# Mutating a minibinder against a putative acyltransferase

The target was a putative acyltransferase from Nitrosomonadales.

Target sequence (possibly a single domain): MTAKFNIEQLHWQSPKQAMLKALREQVFIIEQSVPEYIEWDEYDESAIHLLALDDVQQAIGCARILLERGRVGRMGVLKAWRGKGVGYALLMEAIAICKAQGLTQLQLSSQTHAIQFYEKAGFVVTSDAYIDANIWHKDMVLKWG

Starting binder sequence: QETNFERLARYVREADEAAANGDDYDYFGDYPASRMTPEQFAEAAKTDPELAQIFEFLQSQPR

This is the structural model for those sequences.
Amino acid sequence: MTAKFNIEQLHWQSPKQAMLKALREQVFIIEQSVPEYIEWDEYDESAIHLLALDDVQQAIGCARILLERGRVGRMGVLKAWRGKGVGYALLMEAIAICKAQGLTQLQLSSQTHAIQFYEKAGFVVTSDAYIDANIWHKDMVLKWG
Amino acid sequence: QETNFERLARYVREADEAAANGDDYDYFGDYPASRMTPEQFAEAAKTDPELAQIFEFLQSQPR
Repeated sequence: MTAKFNIEQLHWQSPKQAMLKALREQVFIIEQSVPEYIEWDEYDESAIHLLALDDVQQAIGCARILLERGRVGRMGVLKAWRGKGVGYALLMEAIAICKAQGLTQLQLSSQTHAIQFYEKAGFVVTSDAYIDANIWHKDMVLKWG
Repeated sequence: QETNFERLARYVREADEAAANGDDYDYFGDYPASRMTPEQFAEAAKTDPELAQIFEFLQSQPR
């Protein structure tokens, strides 16, 4: 494990908001063709955001935690940084934050090709397949306690 | 140049290949307001050619 990066926790009003938005635009809007009006929603302002940064402080990954809903989403890693543990580190950080805040479980909506990734962290599928942003998804839950 | 459908299809194919190779793959989160059952999507596709194209593609993909 020689890839160097760190994870920062941000509120939406952070000076690094522009970096976070540019990363989400690249991964979700440009690469995945997510409609722009779906990508940006009212939950961003109250969420905990995670931003992964490389050793020259460039944004390489993100996640969003909705504490009141017990959910994580907007999980993305820049294409050149995939397969290097960034996504898993983001997920582990999100779980740790939720545990520290007193939650006993965490939910997400997984693209079906990513289910095995979440299963490695202990998430289990809890729904039939449905379509979200034009891609197959299933609900998943991790419980602890 | 590249249509929204072409980008989506390329993304999905690349994501499937990465998962099949056992690579750590990135994944995408929750859009509650846009969630559709296959039946709801099929109904919307009856009057939207882009959704019809997308639905045909999705039916060729594993769920």

All structures and binding outcomes here were predicted by computation, and none was measured.

## 1. D26L+Y31F+P62I

D26L+Y31F+P62I was predicted to be tolerated, leaving the starting design as the incumbent. In the binder's central loop, L26 traded target V77 for a largely nonpolar patch including M75, F117 and Y118. F31 lost the tyrosine's packing and its hydrogen bond to target E39, while I62 stayed peripheral. Gains and losses may have cancelled.

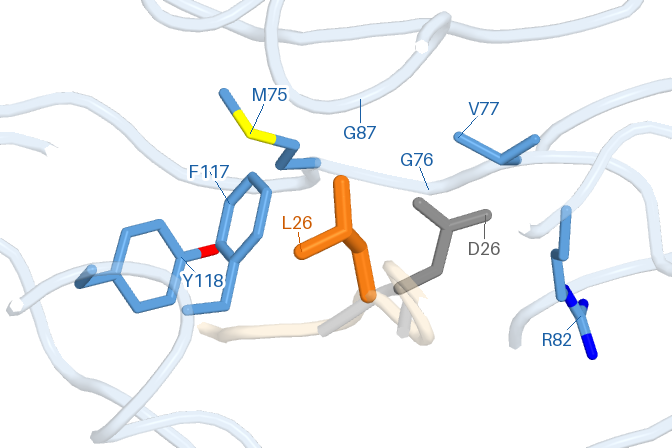
D26L near target M75, F117 and Y118, with the old side chain gray, the new one orange and target residues blue. Here and below, any dashes link polar atoms that lie close in one sampled model; the text follows the consensus of the predictions, so the two can differ.

## 2. D26Q+M36V+I54T

D26Q+M36V+I54T was predicted to be severely damaging. Binder Q26 left target V77 without finding a stable partner, and N4, R7 and D24 lost hydrogen bonds. V36 and T54 kept their partners, but no mutation could be blamed individually.

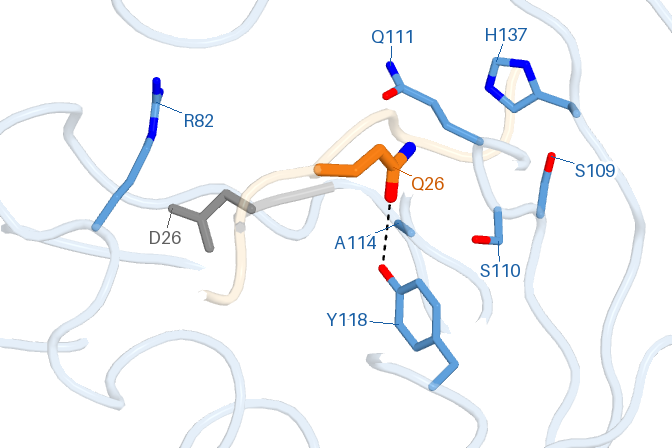
D26Q with target R82, Q111 and Y118.

## 3. R7Q

R7Q, in helix 1, was predicted to be neutral and was not kept. Glutamine lost the hydrogen bond to target S33 but bonded to the backbone of I30 and E31, suggesting that a neutral donor could replace arginine here.

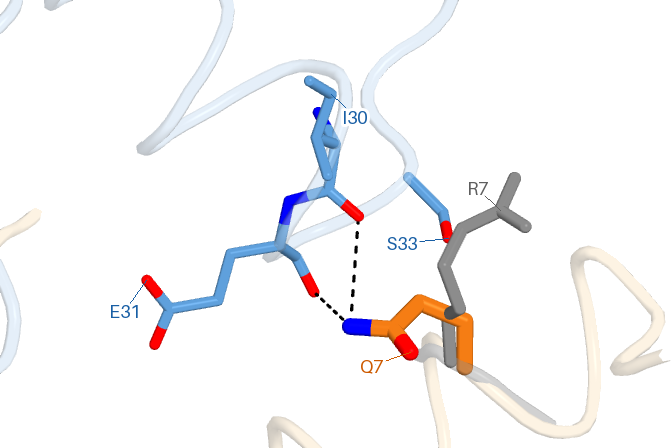
R7Q beside target I30, E31 and S33.

## 4. L8F+F28N+Y31F

The prediction for L8F+F28N+Y31F was damaging. Binder F8 added contact with target N134, and N28 exchanged aromatic packing for hydrogen bonds with target R74 and S109. F31 abandoned the tyrosine's site for target D41 and Y43, suggesting a displaced loop.

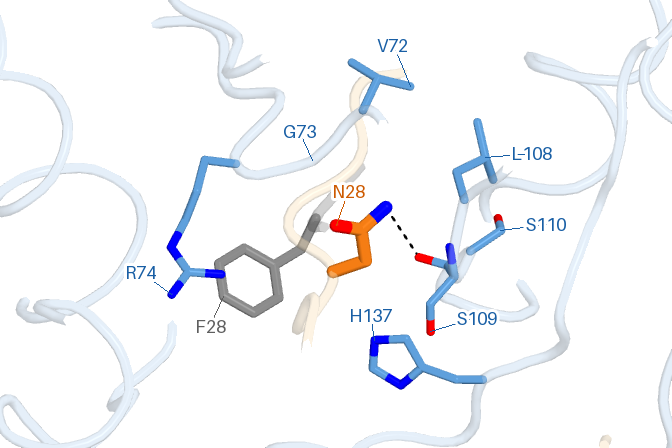
F28N near target R74 and S109.

## 5. L8I+Y27F+F41Y

L8I+Y27F+F41Y was predicted to be tolerated, and the incumbent stayed. Binder position 8 moved from target I135 to S33 and N134, and position 27 from target A114 to Q111. In helix 2, Y41 gained a hydrogen bond to target N134, while binder N4 lost one to S33.

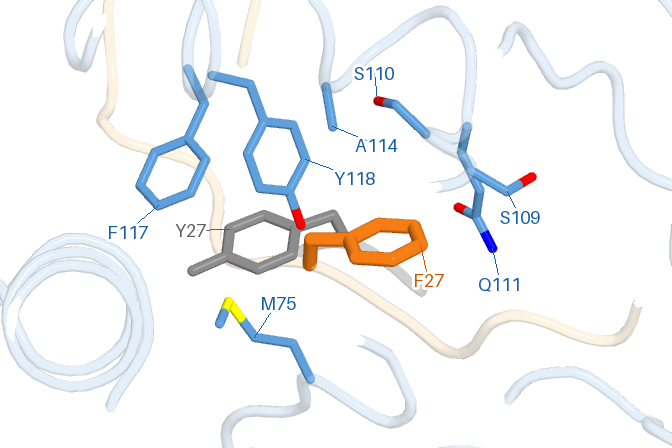
Y27F among target Q111, A114 and Y118.

## 6. Y11A+D16E+D24Y

Y11A+D16E+D24Y was predicted to be damaging. Truncating binder Y11 removed hydrogen bonds to target Q32, Q111 and H113, a plausible cause. However, Y24 also left target G83 and G85 for A114 and F117, E16 met target H113, and the whole pose shifted.

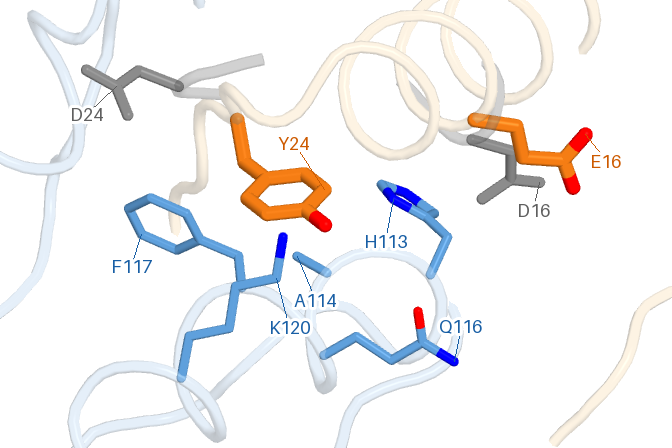
D24Y and D16E near target H113, A114 and F117, with the old binder superimposed on the new pose.

## 7. D30E

D30E was predicted to make no appreciable difference and was set aside. The longer acid kept the loop's salt bridge to target R71, although the backbone hydrogen bond to R74 disappeared. Charge apparently mattered more than exact length.

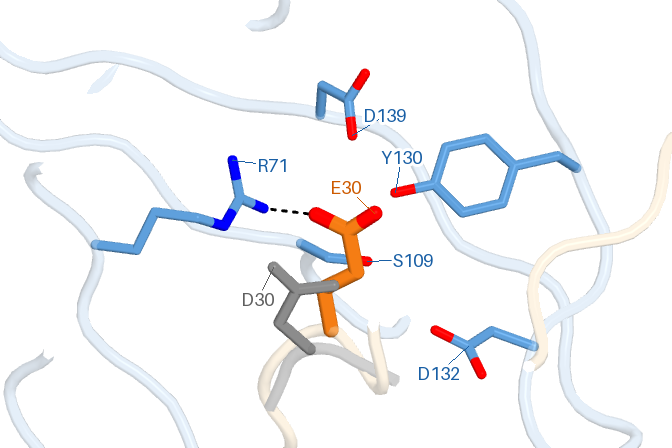
D30E beside target R71 and S109.

## 8. P62V

P62V was predicted to be tolerated, without displacing the incumbent. Both proline and valine merely grazed target T112 and W136, so this tail position probably contributed little.

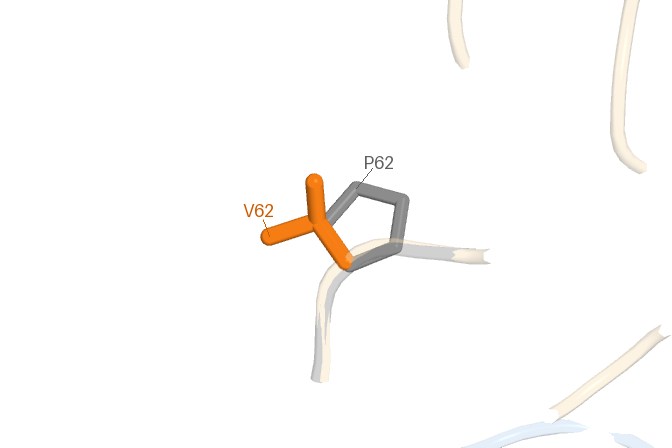
P62V, with no target residue near enough to draw.

## 9. N4S

N4S was also predicted to be tolerated and was not retained. This helix 1 position bonded to target S33 through its backbone, which serine supplied just as asparagine had.

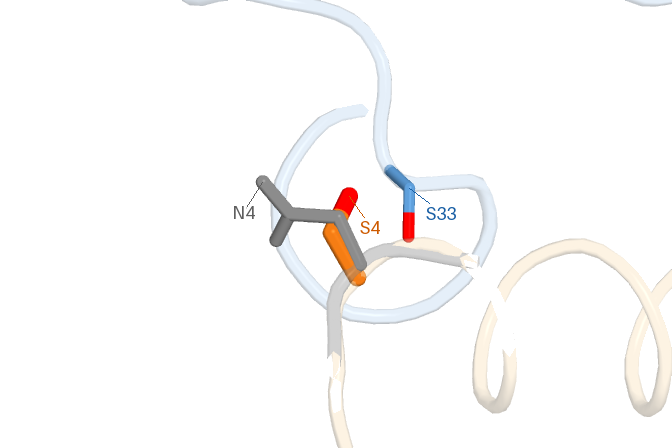
N4S next to target S33.

## 10. L8F+V12L+L58P

L8F+V12L+L58P was predicted to be highly damaging, and no reliable pose emerged. Binder L58 had rested against target I131, N134 and W136, with a backbone hydrogen bond to W136. Proline lacks an amide hydrogen and may have disrupted helix 3, though the two larger residues near target I135 could have contributed.

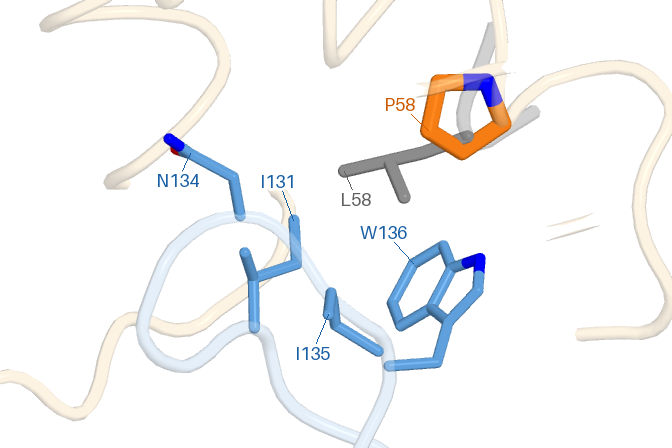
L58P superimposed on the earlier pose, near target I131, N134 and W136.

## 11. R7L+A15G+D24E

Together, R7L+A15G+D24E were predicted to be damaging. Binder L7 could not replace arginine's hydrogen bonds to target I30 and S33, and G15 nearly lost touch with target H113. E24 gained bonds to the target backbone from G85 to Y88, apparently too little to offset a looser helix 1.

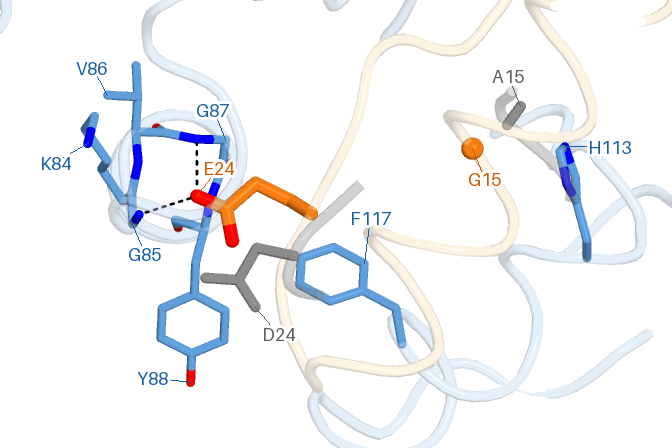
D24E and A15G with target G85 to Y88 and H113.

## 12. Y25T+F41Y+L58Y

Y25T+F41Y+L58Y was predicted to be damaging. Binder T25 remained marginal, and Y41 bonded to target N134 as in variant 5. Y58 also bonded to N134, but both it and binder F55 lost target I131. The bulkier ring may have spoiled the hydrophobic fit of helix 3.

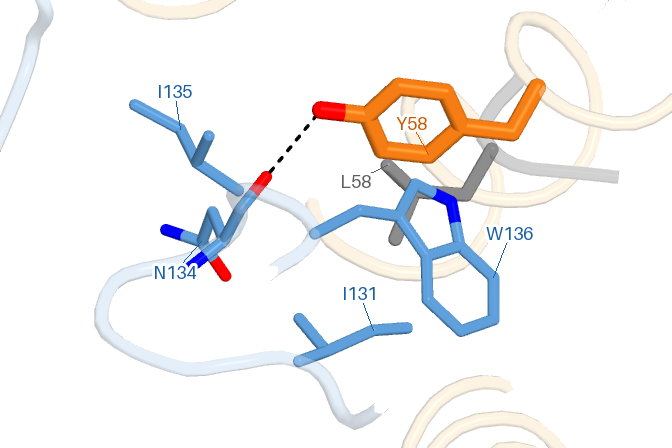
L58Y beside target I131, N134 and W136.

## 13. A15T+Y31V+R63S

A damaging effect was predicted for A15T+Y31V+R63S. Binder T15 still touched target H113, while S63 lost A129. V31, lacking tyrosine's reach and hydroxyl, moved to target Y43, and neighbouring D30 switched its salt bridge from target R71 to R74. That loop rearrangement may explain the decline.

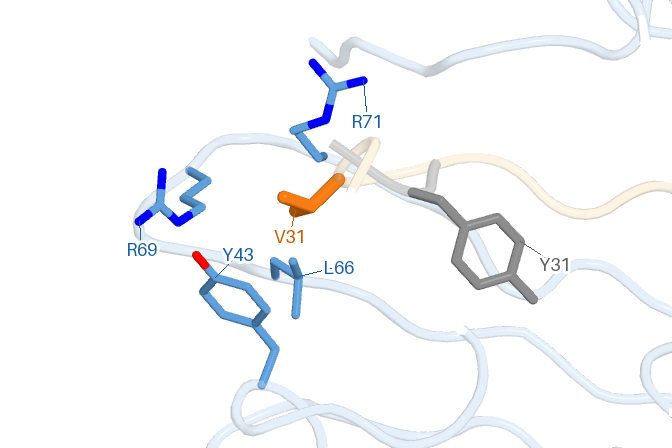
Y31V near target Y43 and R71, with the old binder superimposed on the new pose.

## 14. F28A

F28A was predicted to be advantageous and became the incumbent. The binder's phenylalanine had lain against target F28, Q32, V34 and Q111. Alanine instead paired its backbone with that of target R74 and M75, and touched and hydrogen-bonded to Y118. Removing the ring probably let the loop settle against the target's strand.

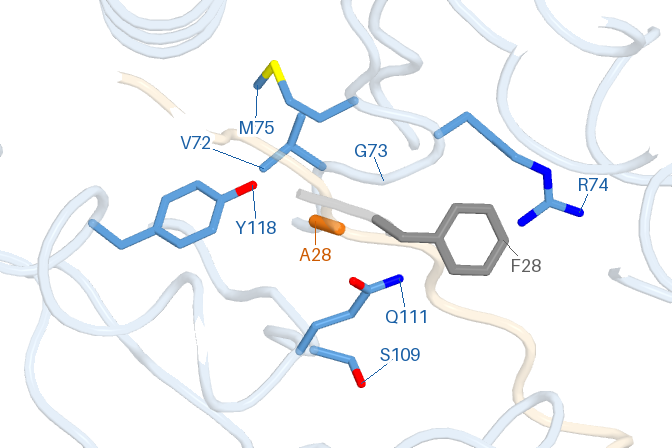
F28A beside target R74, M75 and Y118.

## 15. Y11L

Added to the F28A incumbent, Y11L was predicted to be severely damaging. Leucine still touched target E31 and Q32, but lost Q111, H113, I135 and all the tyrosine's hydrogen bonds. This lone mutation suggested that the largely polar site needed the ring's reach and its hydroxyl.

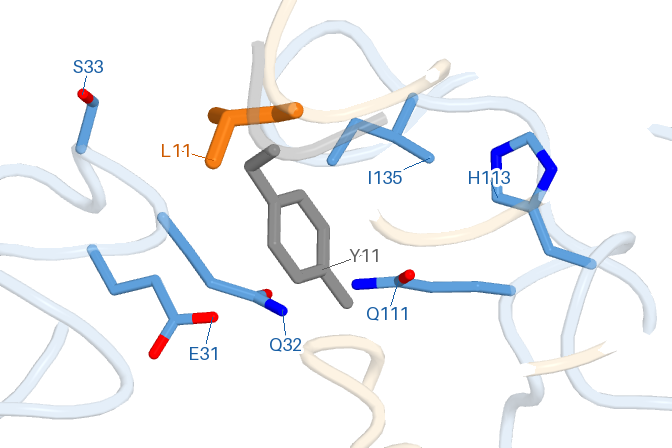
Y11L among target Q32, Q111 and H113.

## 16. I54Y

I54Y was predicted to be strongly damaging. Tyrosine added a hydrogen bond to the backbone of target N134, but binder F55 lost target I131 and Y27 lost its bond to Y118. Extra bulk may have displaced helix 3, although these contacts hardly explained so large a drop.

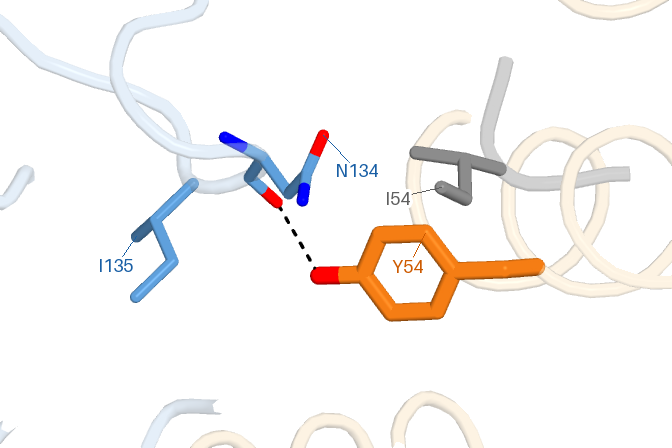
I54Y next to target N134 and I135.

## 17. L8Q+Y25H+A28I

For L8Q+Y25H+A28I, the prediction was severely damaging. Binder Q8 gained hydrogen bonds to the backbone of target Q32 and A133, whereas H25 lost target R82 and H113, and S34 lost its bond to A133. I28 kept the backbone pairing and added packing, so the contacts identified no clear culprit.

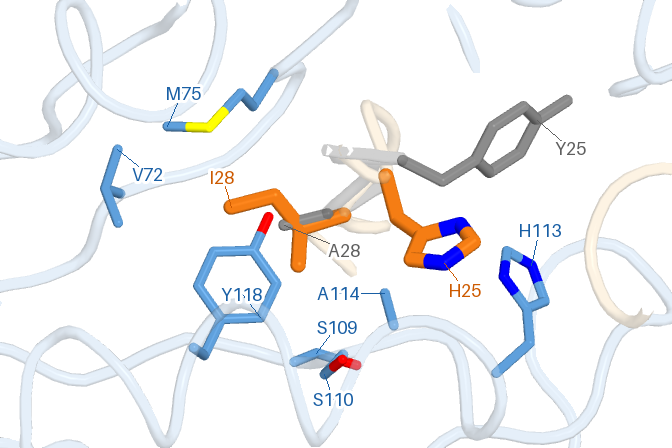
A28I and Y25H with target M75, S109, A114 and Y118.

## 18. D16H+D26P+Y27F

D16H+D26P+Y27F was predicted to be advantageous, and all three mutations were kept. Binder H16 leaned on target H113, which aspartate had only brushed. P26 lost a hydrogen bond to target G87 but stayed against V77, G87 and F117, perhaps stiffening the loop and removing charge from a nonpolar patch. F27 gave up hydrogen bonds to target V77, R82 and Y118, kept most of its packing and paired with the Q111 backbone. No variant isolated these contributions.

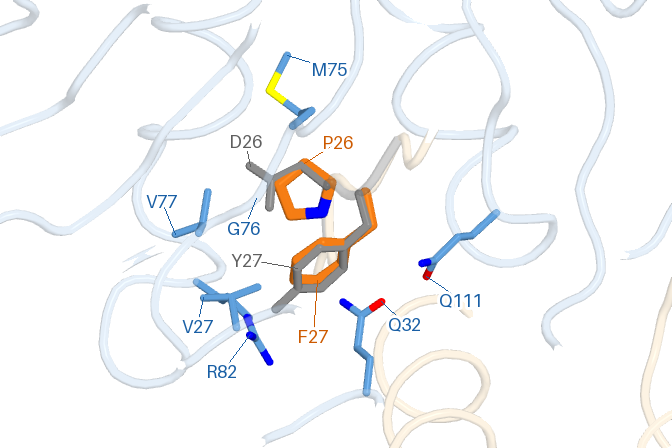
Y27F and D26P among target V27, V77, R82 and Q111.

## 19. P32E

P32E was predicted to be highly damaging, leaving no dependable pose. Binder P32 had made no persistent target contact, so lost contacts offered no explanation. Proline may have shaped the loop, or glutamate may have been repelled by target D132.

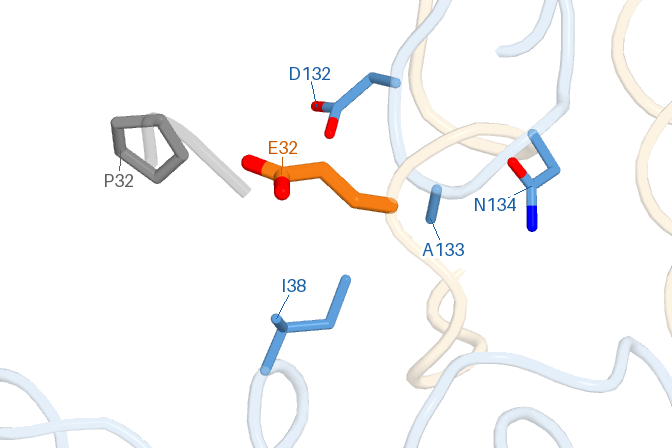
P32E superimposed on the earlier pose, near target I38 and D132.

## The final design and what the target favors

The best design was variant 18, carrying D16H+D26P+Y27F+F28A. It was predicted to bind far better than the start, with a confidently modelled interface.

Final binder sequence: QETNFERLARYVREAHEAAANGDDYPFAGDYPASRMTPEQFAEAAKTDPELAQIFEFLQSQPR

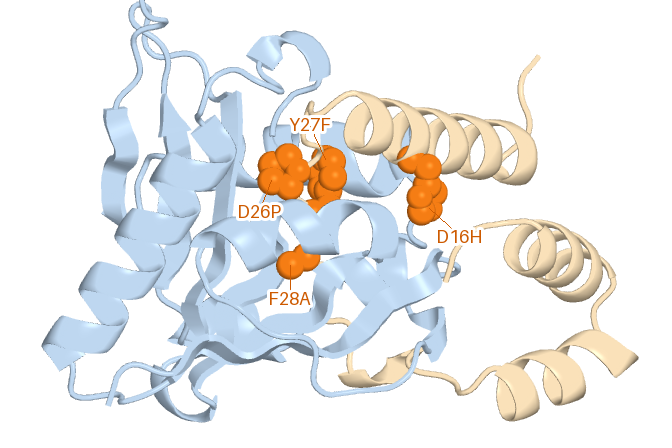
The final complex, with the target pale blue, the binder pale orange and side chains that differ from the start as orange spheres.

In binder helix 1, the predictions favor tyrosine at 11, reaching target Q32, Q111 and H113, and probably a hydrogen-bond donor at 7. In the central loop, they favor alanine at 28 for backbone pairing with target R74 and M75, and P26 with F27, supported only in combination with helical H16. Either acid at 30 suits target R71. Binder Y31 makes broad contacts, although phenylalanine was tolerated in one combination. In helix 3, the predictions favor keeping hydrophobic I54, F55 and L58 against the target surface formed by I131, N134 and W136.

They argue against aliphatic residues at 11, glutamate in place of P32 and tyrosine at 54. From combined mutations only, they also caution against valine at 31 and proline or tyrosine at 58. An added hydrogen bond was no guarantee of predicted improvement, particularly when neighbouring packing was lost.